The target is a class I SAM-dependent methyltransferase from Bradyrhizobium diazoefficiens: MTCAGKRKRERSWRIEYRAPADARATGLPAGSIDCAVSVETLEHIPKSDIAAIFKELRRIMRPDGLVLMQIDYGDHFKGFDPSISSFNFLTYSEGDWAPFQSRFQYVNRLRHSEYLQLFREAGFELLSDQPDRRPPEQDILRRLAPCFRGFSEEDLFTLGSLIVGRPADLPGSN

The starting binder is a nanobody, numbered sequentially rather than by an antibody scheme: DVQLVESGGGLVQPGGSLRLSCAASESTLSKYAMAWYRQGPGEQRELVAVILKDGELIYADSVKGRFTISRDNAKNMVYLLMSNLRPEDTAVYYCNRLSRGPWGQGTQVTVSS

Here is the predicted structure of the unmutated complex.
């Protein structure tokens, strides 16, 4: 299209963030929202609840809508002890990790690839993915807990991402 | 290694305006979705505004109608025009193409009560 005036470059979408529990069953009509934004929130939510949130989001989102997610994959204890790696929590088994979880400080340890998988399974496609990839840390790799051995080094050492997506078009759906 | 330098912060009265600038040390910011973040005293860093590669603009609800993100591809610059500023907007503001870093020093915005 050669007519710049027909496609406005300046659009402002108003975005309302909702609490995670409310986000699983919003009560909103199907296809009713233009945009959803999540900022450093999903890492505090159990995986099954994230999957449910994505399914509900897919239902309420307009076909031309946008989802923006900024997710922190790092060990939040680094904020209290700067001497540890941002990936230090990958060295704990599930059993050893469980005591660090509190009802004020729940943090899942999902990797970037797991969020992408859940997002696609819920019927979204990616428009942009800006992962913050860091160099592998040999000390972390040597002490890696068994539950993380199936992930690539690139995925293990991704510290966060800004993910932008939209509802996927499904062939022949109606 | 892209270094991002934020500038344009300052002390301003409630209701005032500021324009923040973000410059890259290397080539094109136009290849990326770009964002402004802020971190208030004792608070987590939060996303404020996004400009997508295709030029779409997305804002946090807390700044809707008051802030405008833009970019100038010829100058390799991203801007945040802030108007009708409130004390709650007091924070260090950061520009980035990544969600966690590396972060620049940011630029301090203080809205006096």
């Amino acid at each position: 299209m050669t007519c710049a005036g027909k496609r406005k470059r300046e659009r402002s979408w108003r975005i309302e963030y909702r609490a995670p529990a409310d986000a699983r069953a919003t009560g909103l009509p199907a296809g009713s929202i233009d945009c959803a934004v999540s900022v450093e929130t999903l890492e505090h939510i159990p995986k099954s609840d994230i999957a449910a949130i994505f399914k509900e989001l897919r239902r309420i989102m307009r076909p031309d809508g946008l989802v923006l997610m900024q997710i922190d994959y790092g060990d939040h204890f680094k904020g209290f002890d700067p001497s540890i790696s941002s990936f230090n929590f990958l060295t704990y088994s599930e059993g050893d990790w469980a005591p660090f979880q509190s009802r004020f400080q729940y943090v899942n340890r999902l990797r970037h690839s797991e969020y992408l998988q859940l997002f696609r399974e819920a019927g979204f496609e990616l428009l942009s993915d800006q992962p913050d990839r860091r160099p592998p840390e040999q000390d972390i790799l040597r002490r890696l807990a068994p539950c993380f051995r199936g992930f690539s080094e690139e995925d293990l050492f991704t510290l966060g991402s800004l993910i932008v997506g939209r509802p996927a078009d499904l062939p022949g759906s109606n | 290694d892209v270094q991002l330098v934020e500038s344009g912060g300052g002390l301003v009265q409630p209701g005032g305006s500021l324009r923040l600038s973000c410059a890259a040390s290397e080539s094109t910011l136009s290849k990326y979705a770009m964002a402004w973040y802020r971190q208030g005293p004792g608070e987590q860093r939060e996303l404020v505004a996004v400009i997508l590669k295709d030029g779409e603009l997305i804002y946090a609800d807390s700044v809707k109608g008051r802030f405008t993100i833009s970019r100038d591809n010829a100058k390799n610059m991203v801007y945040l025009l802030m108007s009708n500023l409130r004390p709650e907007d007091t924070a260090v503001y950061y520009c980035n193409r990544l969600s966690r870093g590396p972060w620049g020093q940011g630029t301090q915005v203080t809205v006096s009560s």

The site lies mostly on the target's strands. The binder's CDR2 meets target E10, L68 and V164, while CDR3 reaches target D72, Q130, D132 and L159. Every structure and outcome here is computed, and nothing is measured. Each trial edits the best design so far, called the template.

## Trial 1: Positions 56, 59 and 101

What do E56I and Y59E in CDR2 do alongside G101Y in CDR3? Predicted binding is weaker. E56 and Y59 only graze the target near R11, while G101 makes a backbone hydrogen bond to target D132. The variant has no reliable pose, so the cause stays open.

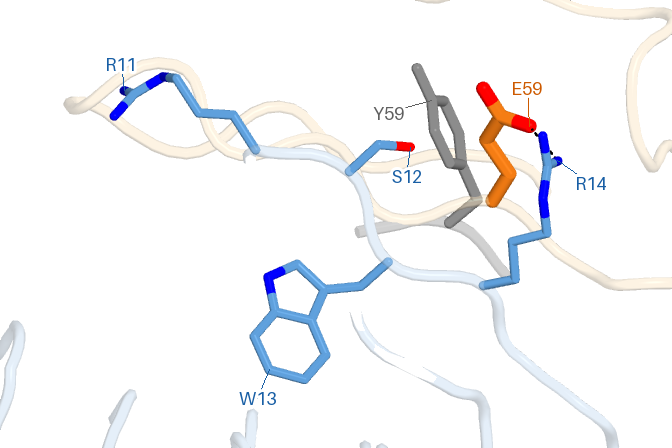
Y59E beside target R11, S12 and W13, with the old side chain gray, the new one orange and target residues blue. Each close-up shows one of several predicted models, with close polar atoms joined by dashes; the discussion ignores those that don't recur across predictions.

## Trial 2: Two CDR2 leucines

How about L52F with L57G? The pair is expected to hurt. The leucines rest against target V164 and E10, respectively. Phenylalanine may crowd the first spot, and glycine leaves no side chain for the second, though the new pose is too uncertain to check.

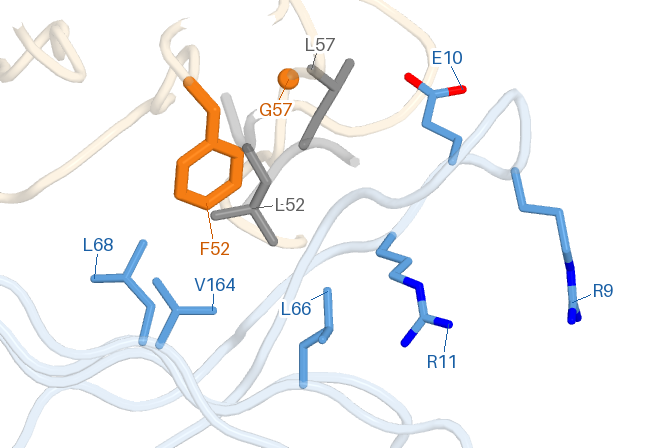
L52F and L57G near target E10 and V164.

## Trial 3: Three leucines

Do L52Y, L57R and CDR3's L98V help? They bring a large predicted loss, with no dependable pose. L98 only brushes target Q130, so suspicion falls more on the CDR2 edits, which again replace both packed leucines.

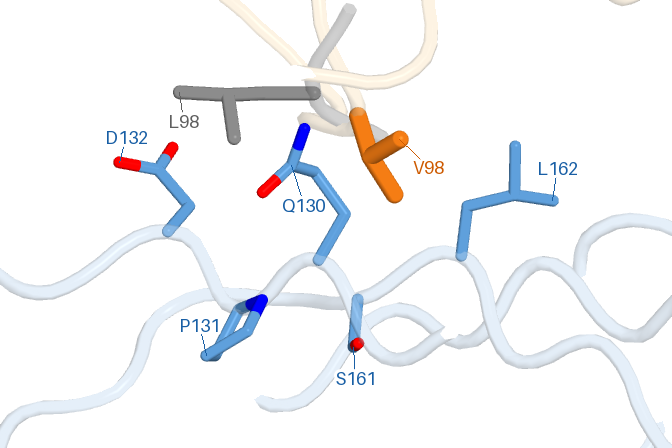
L98V near target Q130, S161 and L162.

## Trial 4: Positions 100 to 102

What happens with R100Y, G101P and P102V? Predicted binding is much weaker, and placement becomes uncertain. Tyrosine cannot reproduce R100's salt bridge with target D72, and proline restricts the backbone where G101 bonds to target D132. P102 has no lasting contact to lose.

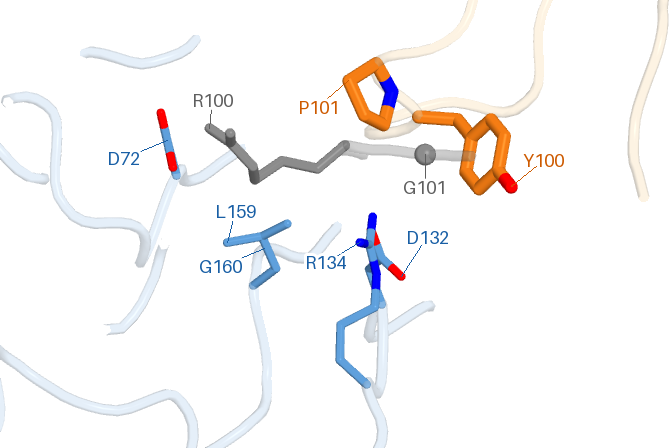
R100Y and G101P near target D72, D132 and L159.

## Trial 5: Positions 55, 58 and 98

And G55E, I58V and L98G? This set is a predicted gain and becomes the template. E55 reaches target K8, where glycine had no stable contact. V58 settles against target R11 and W13, while G98 touches only lightly. Binder L57 also gains a backbone hydrogen bond with target R9, suggesting closer strand pairing, though no single edit can take credit.

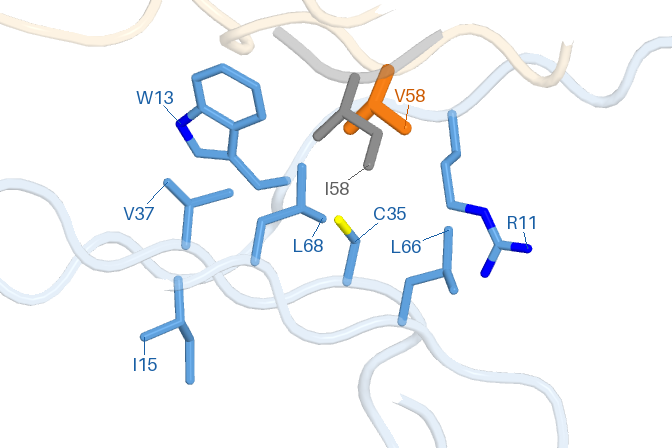
I58V among target R11, W13, V37 and L66.

## Trial 6: Positions 57, 58 and 101

Where do L57E, V58Q and G101W lead? They are expected to reduce affinity sharply, and no trustworthy pose emerges. L57 lies against target E10, which could repel a glutamate. Glutamine makes V58's contact with target W13 more polar, and tryptophan may disturb G101's backbone bond, now to target R134.

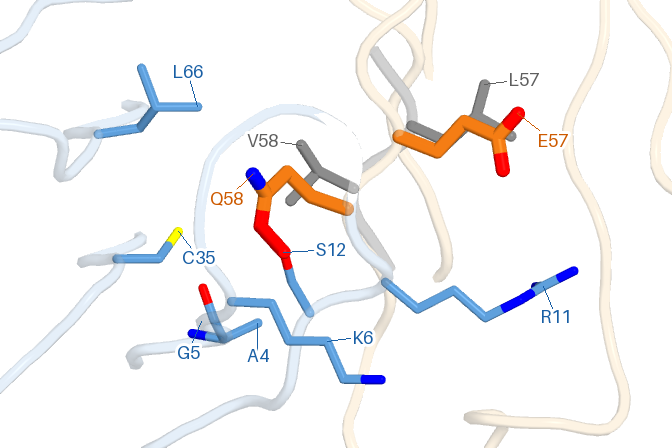
V58Q and L57E near target K6, R11 and L66.

## Trial 7: Positions 99 and 100

What about S99R with R100K? Predicted binding is stronger, and both edits carry forward. Serine merely packs against target D132, whereas R99 adds a salt bridge, despite the positive target R134 nearby. K100 keeps arginine's contacts with target D72 and L159 and adds a backbone hydrogen bond to D132. These acidic target residues appear to suit two positive side chains.

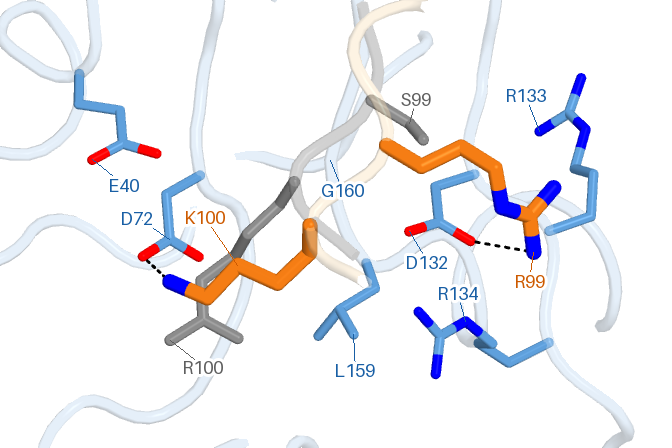
R100K and S99R near target D72, D132 and R134.

## Trial 8: Positions 98 to 100

How do G98S, R99D and K100T fare? The predicted loss is large. Although the pose is unreliable, the chemistry suggests why: neither new residue at 99 or 100 can form the old salt bridges, and D99 could repel target D132.

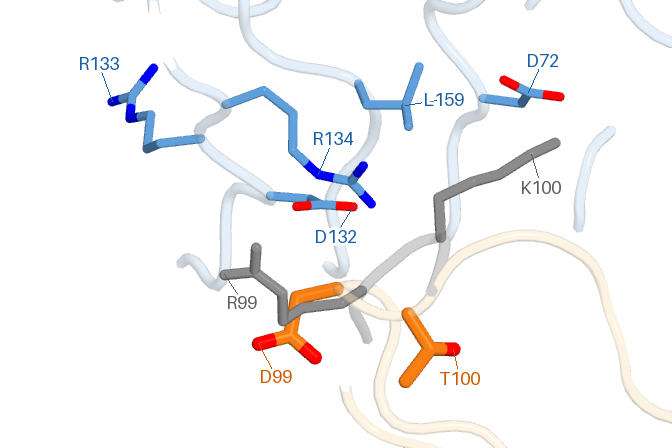
K100T and R99D near target D72 and D132.

## Trial 9: Across the three loops

Can A33S, V50D and K100D improve the fit? They are predicted to be very harmful. The nanobody shifts to another pose, with none of the three in stable contact. CDR1's A33 had a backbone bond to target Q130, V50 lay against target L68, and K100 paired with target D72. Aspartate plausibly suits neither that leucine nor that acid.

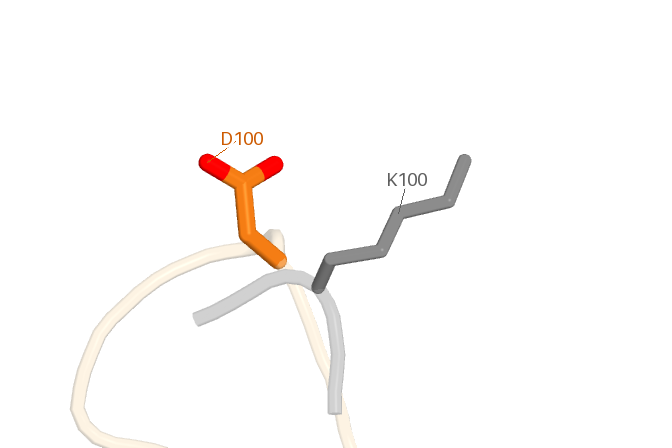
K100D, with the binders superimposed and no target residues drawn.

## Trial 10: Three aromatic rings

What comes of L52Y, V58H and G101F? Predicted binding is far weaker, with no credible pose. Rings may fit poorly where L52 meets target V164, V58 meets target W13 and G101 bonds to target R134, but their effects cannot be separated.

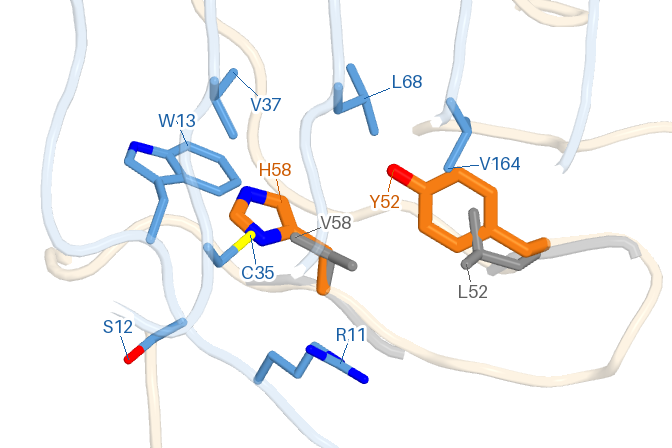
L52Y and V58H, overlaid on the template's pose, near target W13 and V164.

## Trial 11: Position 52

What does L52V do alone? It is expected to enhance affinity and joins the template. Valine keeps the contact with target V164 and adds target L127. Binder K53 now packs against L127 and hydrogen bonds to its backbone, while binder E55 gains a backbone bond with target R9. The shorter side chain probably lets CDR2 sit closer.

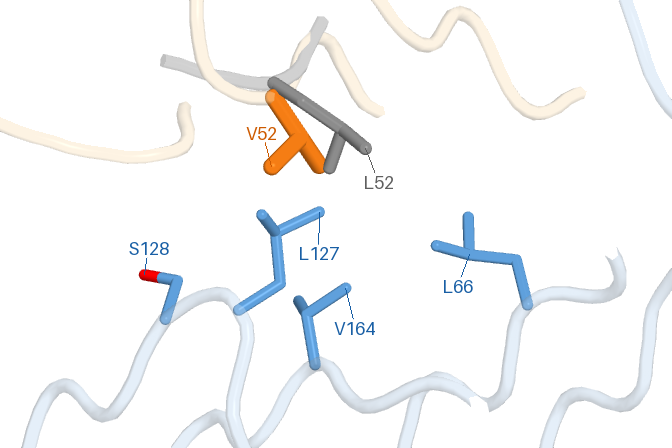
L52V near target L127 and V164.

## Trial 12: Positions 33 and 57

Are A33Q and L57Y an improvement? Together they are expected to hurt. Q33 keeps its backbone bond to target Q130 and adds hydrogen bonds to target S128 and L162. Y57 retains the strand pairing and adds packing against target K8. Binder E56 loses its contact with target R9, but the contacts do not clearly explain the outcome.

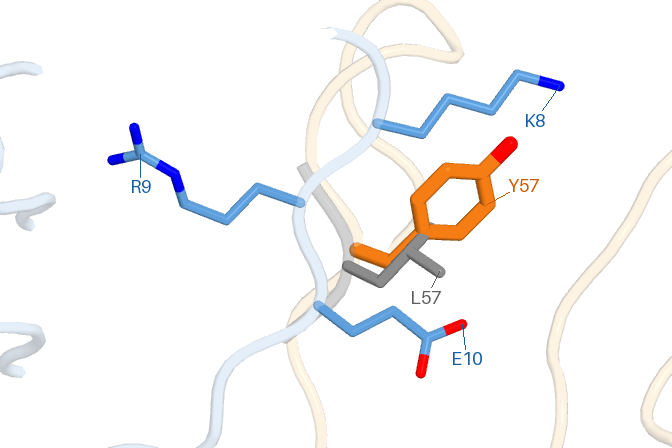
L57Y beside target K8, R9 and E10.

## Trial 13: Positions 58, 97 and 99

What changes with V58I, R97E and R99K? Predicted binding is about the same, so the template stays. I58 trades target C35 for W13, L66 and L68. Position 97 bonds to target Q130 through the backbone, which survives the charge reversal. K99 still packs against target D132, losing the salt bridge but also the close approach to target R134. These effects may cancel.

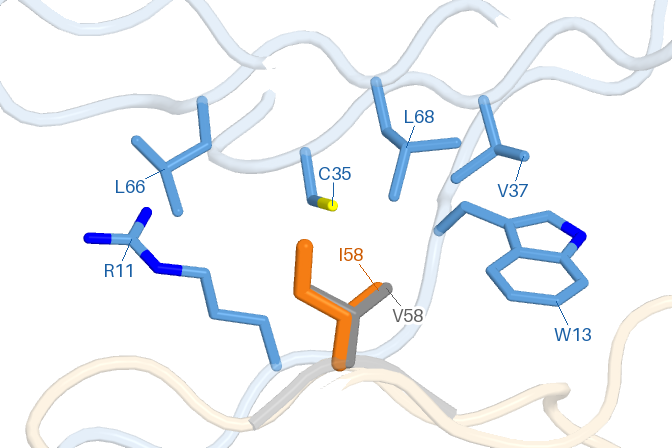
V58I among target W13, C35, L66 and L68.

## Trial 14: Position 99

What if R99G is the only edit? It is predicted to be harmful. Glycine loses both the packing and the salt bridge with target D132. Elsewhere, binder V52 loses target L127 while binder V58 gains target L68. The arginine side chain seems to earn its place.

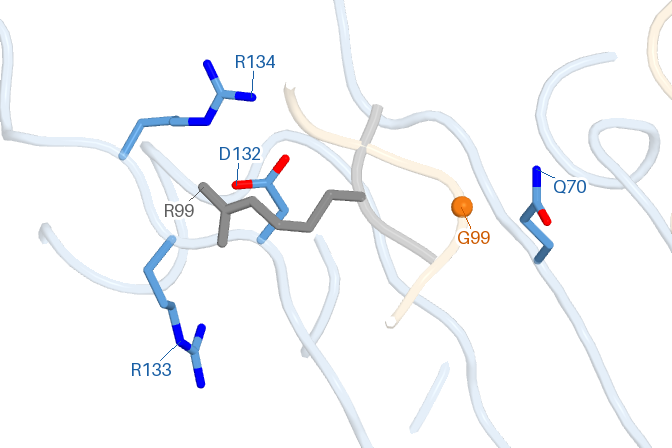
R99G near target D132 and R134.

## Trial 15: Positions 53, 55 and 58

How do K53R, E55Y and V58I combine? They give a predicted gain and form the new template. R53 preserves lysine's contacts with target L127. Y55 gives up a salt bridge with target K6 but packs against both K6 and K8, whose long side chains can accommodate a ring. I58 moves from target C35 to W13 and L66. Better packing may outweigh the lost bridge and binder E56's lost contact with target R9.

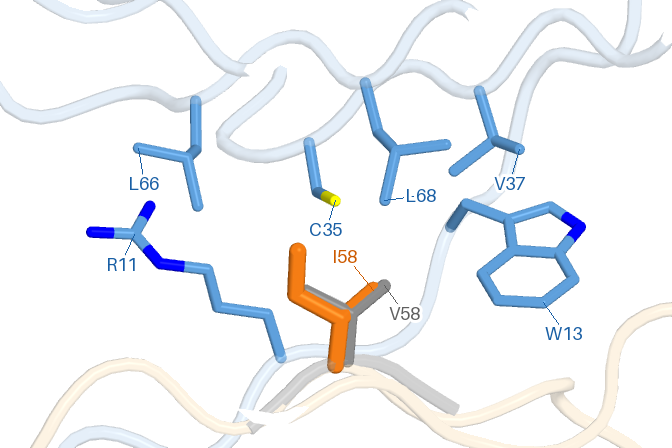
V58I near target W13, C35 and L66.

## Trial 16: Positions 50, 52 and 54

What follows from V50E, V52R and D54G? Predicted binding is much weaker, and the pose is unresolved. D54 only skims target K8, but the valines cover target L68, L127 and V164. Burying charges against that hydrophobic patch is probably costly.

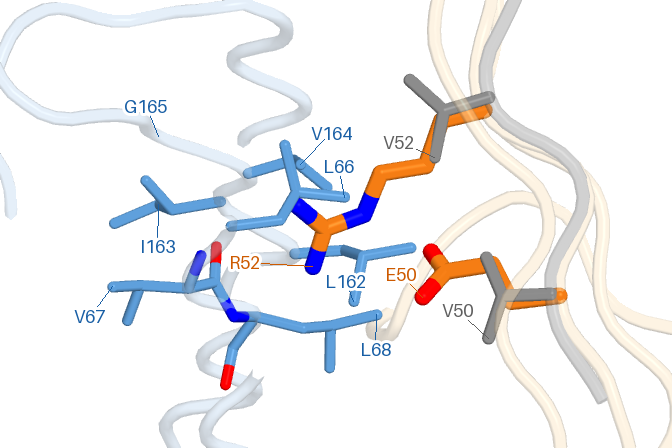
V52R and V50E, overlaid on the template's pose, near target L68 and V164.

## What the target favors

The best design comes from trial 15, with predicted binding far stronger than at the start and a confidently modelled interface. Its net edits are L52V, K53R, G55Y, L98G, S99R and R100K: DVQLVESGGGLVQPGGSLRLSCAASESTLSKYAMAWYRQGPGEQRELVAVIVRDYELIYADSVKGRFTISRDNAKNMVYLLMSNLRPEDTAVYYCNRGRKGPWGQGTQVTVSS

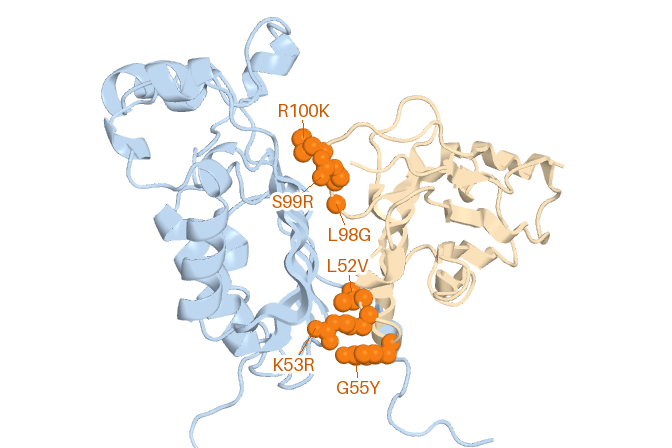
The final complex, with the target pale blue, the binder pale orange and changed side chains as orange spheres.

In CDR2, the predictions favor compact hydrophobic residues: V50 against target L68, V52 against target L127 and V164, and I58 against target W13 and L66. Binder Y55, L57 and Y59 pair backbones with target R9 and R11, with leucine preferred at 57. Binder R53 holds target L127, while framework Y37 and L47 cover target Q70 and V39.

In CDR3, they favor positive side chains, with R99 meeting target D132 and K100 meeting target E40 and D72. Binder A33, R97 and G101 add backbone bonds to target Q130 and R134.

The predictions argue against removing the side chain at 99. They also disfavor acids at 50, 99 or 100, rings or charge at 52, and replacing G101, although those edits were only tried in combination.